The target is an anti-anti-sigma factor from Streptomyces.

Target sequence: MQVPTQIISAHCVVAFPDVVDIENAPGLRTALQRIIEAHAHTCDALIADLSASRFATATALSVLVEARRQTRRQGMDLYVVVPAPLARKSFVITGLNESIPLYATLGDVPGRTAAPIPAAAPVTAPAARMPRQPGGGHRGECRTEDGGAAGGEDRPAP

Starting minibinder sequence: SEAAKMRRLRRVGKSLIKLRDELIEYAKKEIEEAIGKKNAKAPVKAAKKTVIKQVKGLMRLVAAPYAKNKKARALEKEVLKKLN

Predicted starting complex, target first:
């Protein structure tokens, strides 16, 4: 399975498919494992970009839990971009947002040099500066207590 | 404590029932906007079944660490039944 990947500064951005299900999850897991291994020495973080998702399935969350274990072992942070409010609720209700920081846009991810790269798909609508977000859906408190140490108090996995 | 974990699972179950309803309503509105109310009956029914399956998956994911605990298994079954 080919998984779109971009390096932006020290962040490795991986685009998730709009639906992660039992058919595509094994390929996505394998691709993520290889991507993390390939970039662990050059990137500070993996960014899982779920911008295409209206809902985060249990399978998608399982893939992310596995990715978090691997990034933690290899000294990378893991961030999730998930703009859709109902997709974010999957993380909040399951508690996964307590260990994986969520962001509404790629530009919101810490590391201030992580700018969106528009080069892959020149859009015919250049006025896309109006994302149809009337400012009500941003909750901003999706950070983890990561402290960078990873040795803090553990909670059992959900 | 086990009691605290069971209270958390009950809260998750209640929240998932609410999420199910929100997802069904979202899917219904989206389908009706795309193809009109007259054409939406069967697609909305199919979307409801899909949403229920997906939300049940979230409950199973949250409950999986407690698979050997009989009270947690019973709570999971109760919530899965309510999600139907």
């Amino acid at each position: 399975m080919q998984v779109p990947t971009q390096i932006i500064s020290a962040h490795c951005v991986v685009a998730f498919p709009d639906v992660v299900d039992i058919e595509n999850a094994p390929g996505l897991r394998t691709a993520l494992q290889r991507i993390i291994e390939a970039h662990a020495h050059t990137c500070d973080a993996l960014i899982a970009d779920l911008s295409a998702s209206r809902f985060a399935t249990a399978t998608a969350l399982s893939v992310l839990v596995e990715a978090r274990r691997q990034t933690r072992r290899q000294g990378m942070d893991l961030y999730v971009v998930v703009p859709a409010p109902l997709a974010r609720k999957s993380f909040v209700i399951t508690g996964l947002n307590e260990s994986i920081p969520l962001y509404a846009t790629l530009g919101d991810v810490p590391g201030r040099t992580a700018a969106p790269i528009p080069a892959a798909a020149p859009v015919t609508a250049p006025a896309a500066r109006m994302p149809r977000q009337p400012g009500g859906g941003h909750r901003g408190e999706c950070r983890t207590e990561d402290g960078g140490a990873a040795g803090g108090e553990d909670r059992p996995a959900p | 404590s086990e009691a605290a974990k069971m209270r958390r699972l009950r809260r998750v179950g209640k929240s998932l029932i609410k999420l199910r309803d929100e997802l069904i309503e979202y899917a219904k509105k989206e389908i009706e906007e795309a193809i009109g109310k007259k054409n939406a009956k069967a697609p909305v029914k199919a979307a409801k079944k899909t949403v229920i399956k997906q939300v049940k998956g979230l409950m199973r994911l949250v409950a999986a660490p407690y698979a050997k605990n009989k009270k947690a298994r019973a709570l999971e079954k109760e919530v899965l039944k309510k999600l139907n």

None of these binders has been made or tested, so all structures and outcomes are predictions.

The first variant swaps Q to N at position 54, in the binder's second helix, where the glutamine rests against target F55. It ranks far worse than the start, which remains the parent sequence, the best design so far and the basis for the next swap. No reliable binding pose emerges. Asparagine keeps the amide but is one carbon shorter, so reach may matter here.

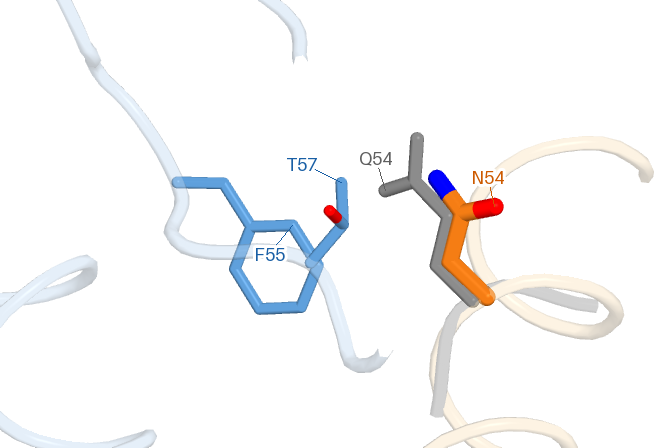
Q to N at position 54, overlaid on the parent's pose, with the old side chain gray, the new one orange, and target F55 and T57 blue. These views use one predicted model apiece and draw its polar contacts as dashes; some don't hold up in repeat predictions, and the text doesn't count them.

In the first helix, K to G at position 5 replaces a lysine that has no lasting contact with the target. The variant ranks worse. Glycine makes no steady contact either, but the binder shifts and its L58 loses touch with target T94. Glycine favors helices poorly, so it may loosen the scaffold from outside the interface.

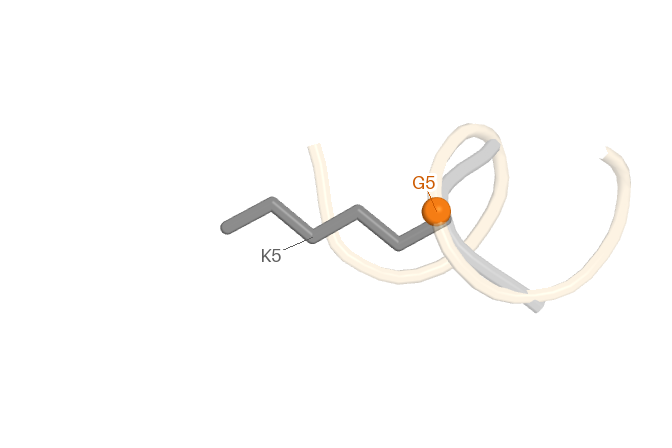
K to G at position 5, with the parent overlaid on the new pose and no target residue close enough to draw.

Binder R8, a turn further along, only grazes target T94 and G95. Swapping R to Y at position 8 is expected to hurt badly, and the binder can no longer be placed with confidence. Such light contacts do not explain so large a loss, though a rigid ring may fit here less easily than a flexible arginine.

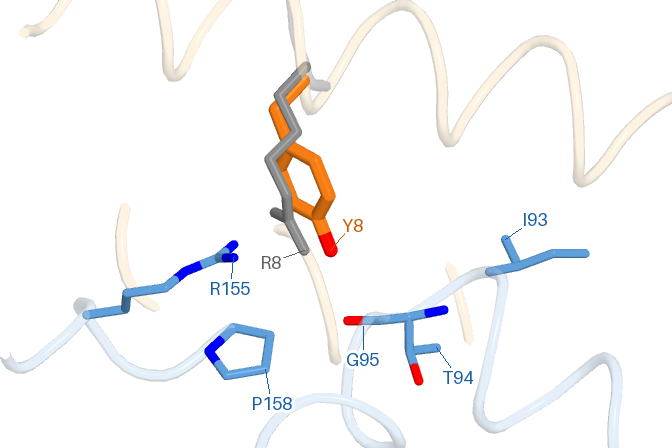
R to Y at position 8, overlaid on the parent's pose, with target residues including I93, T94 and G95.

Two first-helix swaps come together: V to L at position 12 and S to W at position 15. The valine brushes target I93, and the serine sits against it. This variant ranks far worse and has no dependable pose. Both swaps add bulk near the same target residue, which suggests crowding, but neither can be blamed alone.

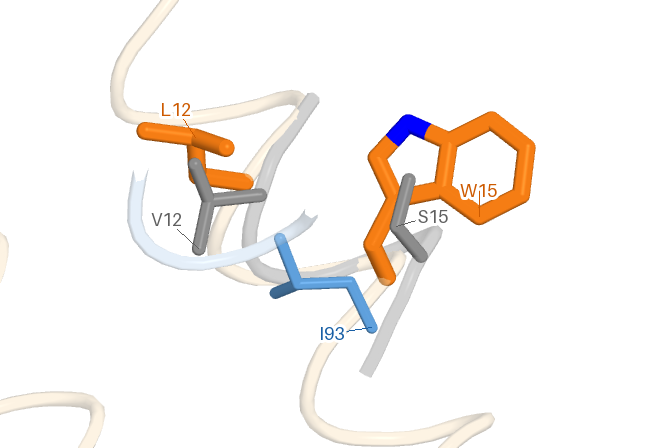
V to L at position 12 and S to W at position 15, beside target I93.

The swap of Q to F at position 54 returns to the glutamine that lies against target F55. It ranks far worse, with no convincing bound arrangement. Although two phenyl rings can pack well, this result and the asparagine one together suggest that the site prefers glutamine's combination of length, flexibility and polarity.

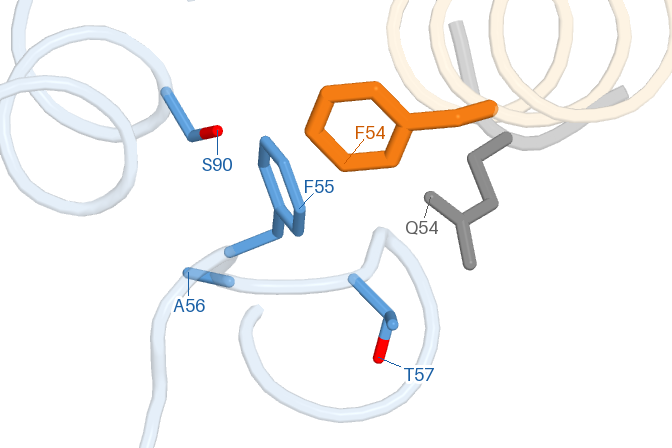
Q to F at position 54, with target F55, A56, T57 and S90.

Binder L23, in the first helix, touches target F55 and L86. With L to M at position 23, the design ranks better and becomes the parent sequence. Methionine keeps only the F55 contact. As the pose shifts, binder Y26 gains contact with that ring, while binder Q54 and L58 leave it. An unbranched, flexible side chain probably lets the helix settle more comfortably around target F55.

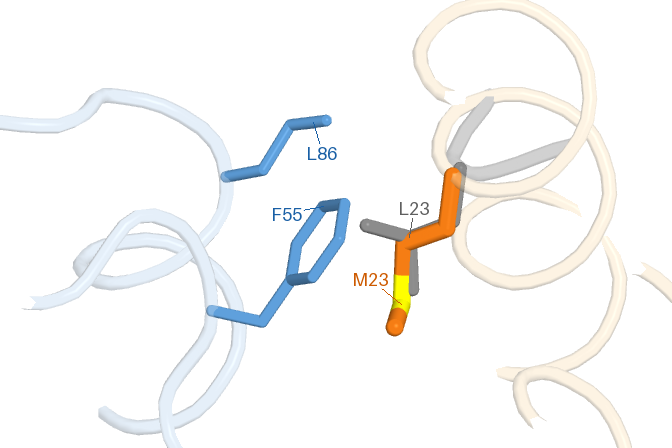
L to M at position 23, with target F55 and L86.

The swap of P to Y at position 65 alters a binder loop residue with no stable target contact. It is expected to hurt greatly, and the modelled complex becomes unreliable. Proline restricts the backbone, so it may hold the loop after the second helix in a useful shape. The contacts themselves offer no explanation.

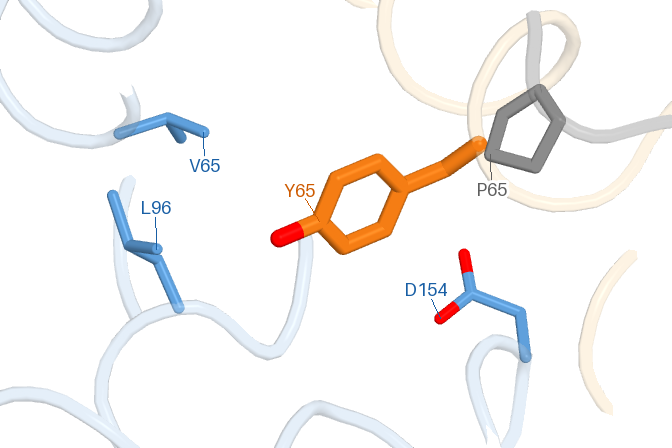
P to Y at position 65, overlaid on the parent's pose, with target V65, L96 and D154.

In the second helix, binder L61 touches a target leucine that also happens to be numbered 61. The variant with L to F at position 61 ranks far better and takes over as the parent sequence. The ring contacts target L61, S62, V65 and T94, while the pose adjusts and binder L58 gives up target L61 and T94. The broad aromatic side chain appears to fill a largely nonpolar patch that leucine only partly covers.

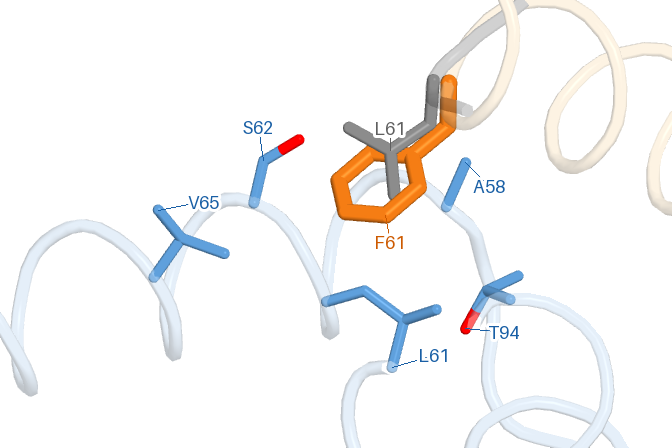
L to F at binder position 61, with target A58, L61, S62, V65 and T94.

The next variant pairs E to D at position 30 with F to L at position 61. Binder E30, in the first helix, forms a salt bridge with target R54, and the phenylalanine spans target L61, S62, V65 and T94. Together the swaps rank far worse. Aspartate keeps the bridge, but leucine reaches only target L61. In the shifted pose, binder L58 regains target L61 and T94, and binder Y26 loses a hydrogen bond to target R54. Undoing the earlier gain at position 61 is the likely cost, and the aspartate's own effect is unknown.

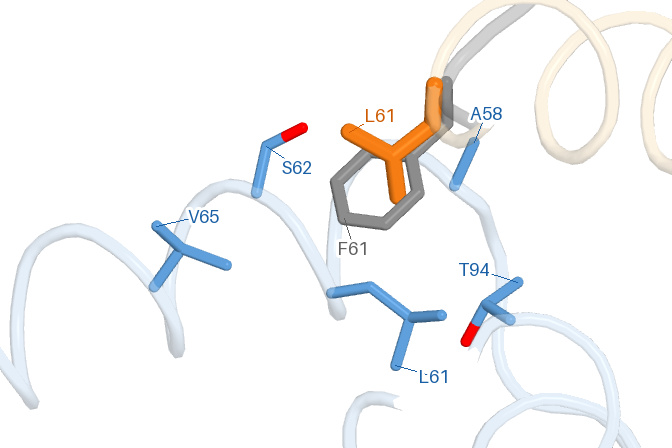
F to L at binder position 61, with target A58, L61, S62, V65 and T94.

Swapping E to K at position 33 reverses the charge of a first-helix residue that makes no persistent target contact. The ranking is about the same, and the parent sequence stays. Lysine finds no steady partner, and the salt bridge between binder E30 and target R54 disappears, suggesting that this bridge contributes only modestly.

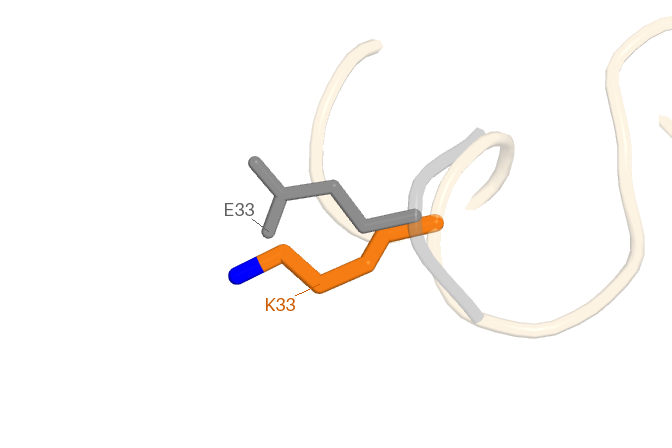
E to K at position 33, with no target residue near enough to show.

With F to I at position 61, a branched aliphatic side chain replaces the ring that covers target L61, S62, V65 and T94. This is expected to hurt severely. Isoleucine touches only target A58, and the binder moves so that its L58 meets target T94. Like leucine, isoleucine seems too small to span the patch, so hydrophobicity alone is probably not enough.

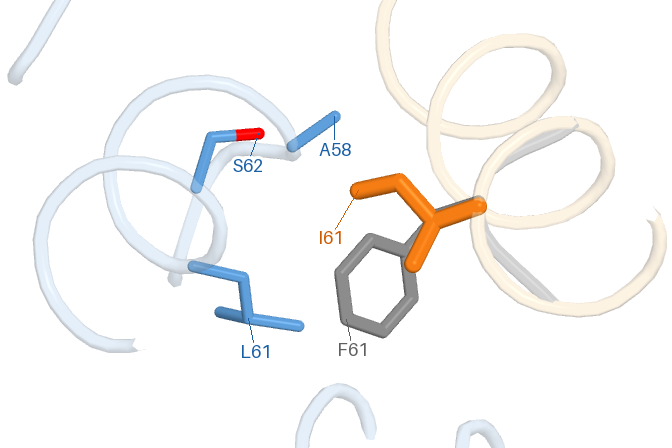
F to I at position 61, with the parent overlaid on the new pose, near target A58, L61 and S62.

Another variant combines K to M at position 5 with A to S at position 27, both first-helix sites without steady target contacts. It ranks better, and both swaps enter the parent sequence. Binder M5 stays off the interface, while S27 lightly brushes target F55. The pose shifts, bringing binder L19 against target L86 and binder E30 into packing contact with target R54, although binder Y26 loses its hydrogen bond to that arginine. Better seating of the helix may explain the gain, but neither swap can be credited separately.

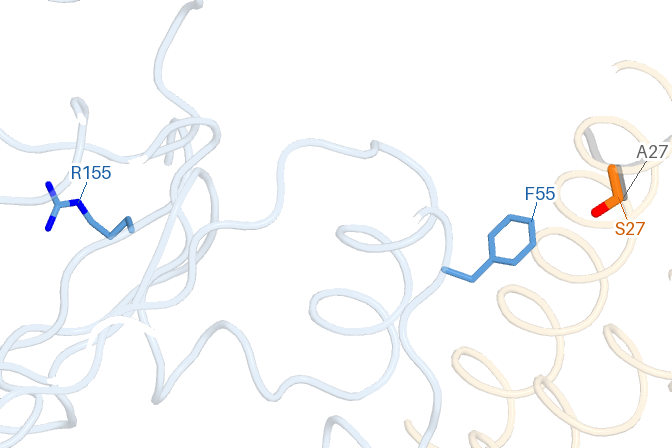
A to S at position 27, with target F55 and R155.

In this parent sequence, binder Q54 lies against target T57. Swapping Q to I at position 54 ranks far worse. The binder adopts a different pose, with isoleucine on target A58 and T59. As with asparagine and phenylalanine, the replacement seems unable to do the job of a long, flexible side chain with a polar tip.

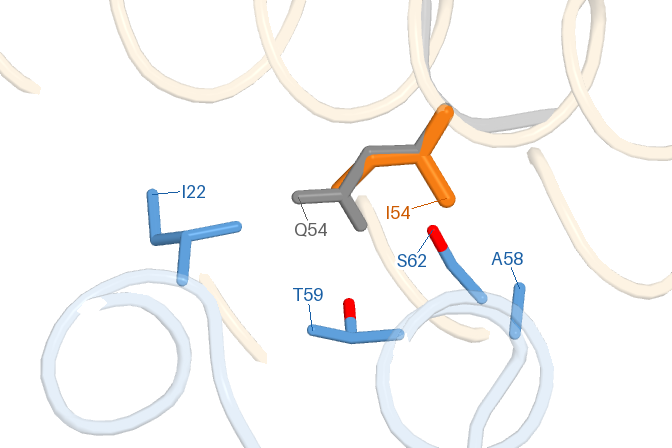
Q to I at position 54, with the parent overlaid on the new pose, near target I22, A58, T59 and S62.

The swap of M to I at position 23 replaces the methionine resting on target F55. The resulting design ranks far worse. Isoleucine touches both F55 and L86 of the target, as leucine does, while binder L19 loses its contact with L86. Both branched residues fare worse than methionine, suggesting that an adaptable shape matters more here than an extra contact.

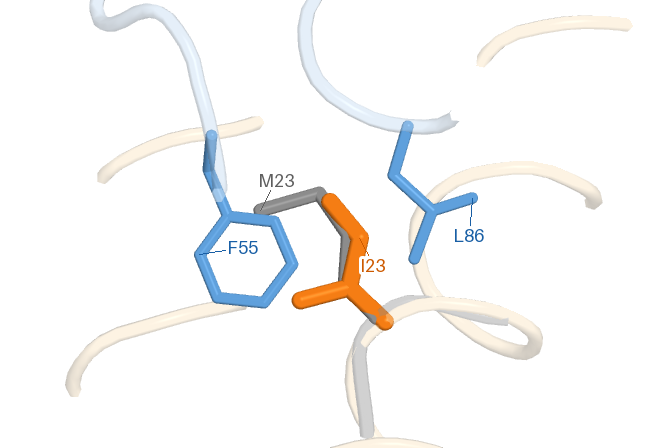
M to I at position 23, with target F55 and L86.

Binder E22, in the first helix, leans on target L86 and forms a salt bridge with target K89. Changing E to Y at position 22 is expected to hurt a great deal. In a different pose, tyrosine contacts target F55, K89 and I93 and hydrogen-bonds to the backbone of target L86. These contacts apparently cannot make up for losing the charge pair and the earlier arrangement.

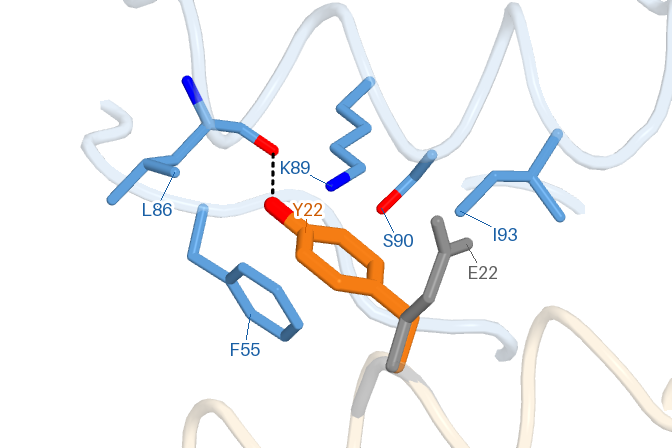
E to Y at position 22, with the parent overlaid on the new pose, near target F55, L86, K89, S90 and I93.

Swapping S to E at position 15 puts a longer, charged residue where serine meets target I93. The ranking hardly moves, so the parent sequence keeps serine. Glutamate makes the same contact, perhaps using its methylene groups while its charge faces the solvent.

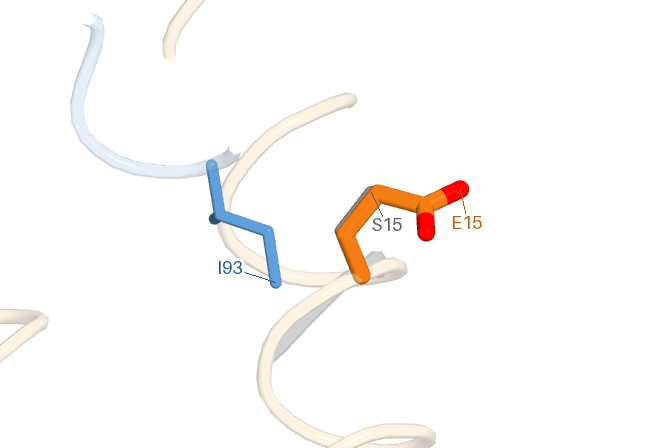
S to E at position 15, beside target I93.

The swap of V to M at position 12 lengthens a side chain that just skims target I93. It is expected neither to help nor to hurt appreciably, and it is not carried forward. Methionine settles against target T94 as the pose shifts. Positions 12 and 15 thus each tolerate a longer, flexible residue, which casts suspicion on the bulky tryptophan in the earlier pair without proving it responsible.

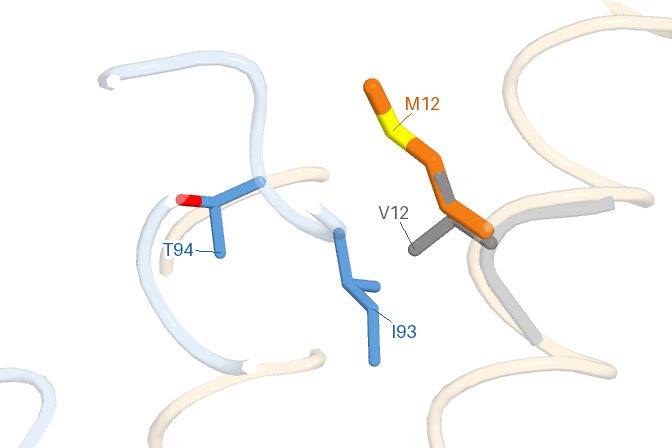
V to M at position 12, with target I93 and T94.

The best design overall carries K to M at position 5, L to M at position 23, A to S at position 27 and L to F at position 61. It ranks far better than the start, and its interface is predicted with confidence.

Final sequence: SEAAMMRRLRRVGKSLIKLRDEMIEYSKKEIEEAIGKKNAKAPVKAAKKTVIKQVKGLMRFVAAPYAKNKKARALEKEVLKKLN

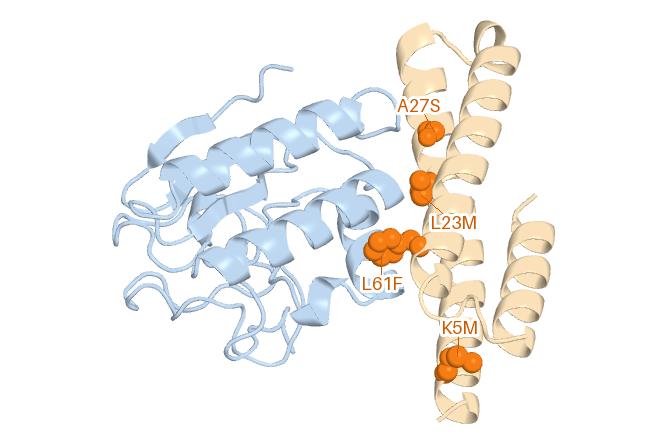
The whole final complex, with the target pale blue, the binder pale orange, and the side chains that differ from the start as orange spheres.

The predictions favor a binder that covers this target's nonpolar surface with two helices. On the second helix, position 61 does best with an aromatic ring spanning target L61, S62, V65 and T94. Beside it, binder L58 meets target A58 and S90, and binder V62 meets target T94. Position 54, against target T57, favors glutamine over every alternative tried.

On the first helix, the predictions favor flexible methionine at position 23, against target F55. Binder L16, L19 and Y26, never varied here, extend the packing across target F55, L86 and I93. Glutamates at binder positions 22 and 30 pair with target K89 and R54 respectively, and the latter bridge appears dispensable. Binder R8, which hydrogen-bonds to the backbone of target T94 in the final model, is worth keeping, as is the pairing of M5 with S27.

For predicted binding, the swaps to avoid are smaller aliphatic residues at position 61, branched ones at 23, tyrosine at 8 or 22, and leucine at 12 together with tryptophan at 15. Glycine at 5 and tyrosine in place of the loop proline at 65 are also disfavored, which suggests that the scaffold matters even where it has no steady contact with the target.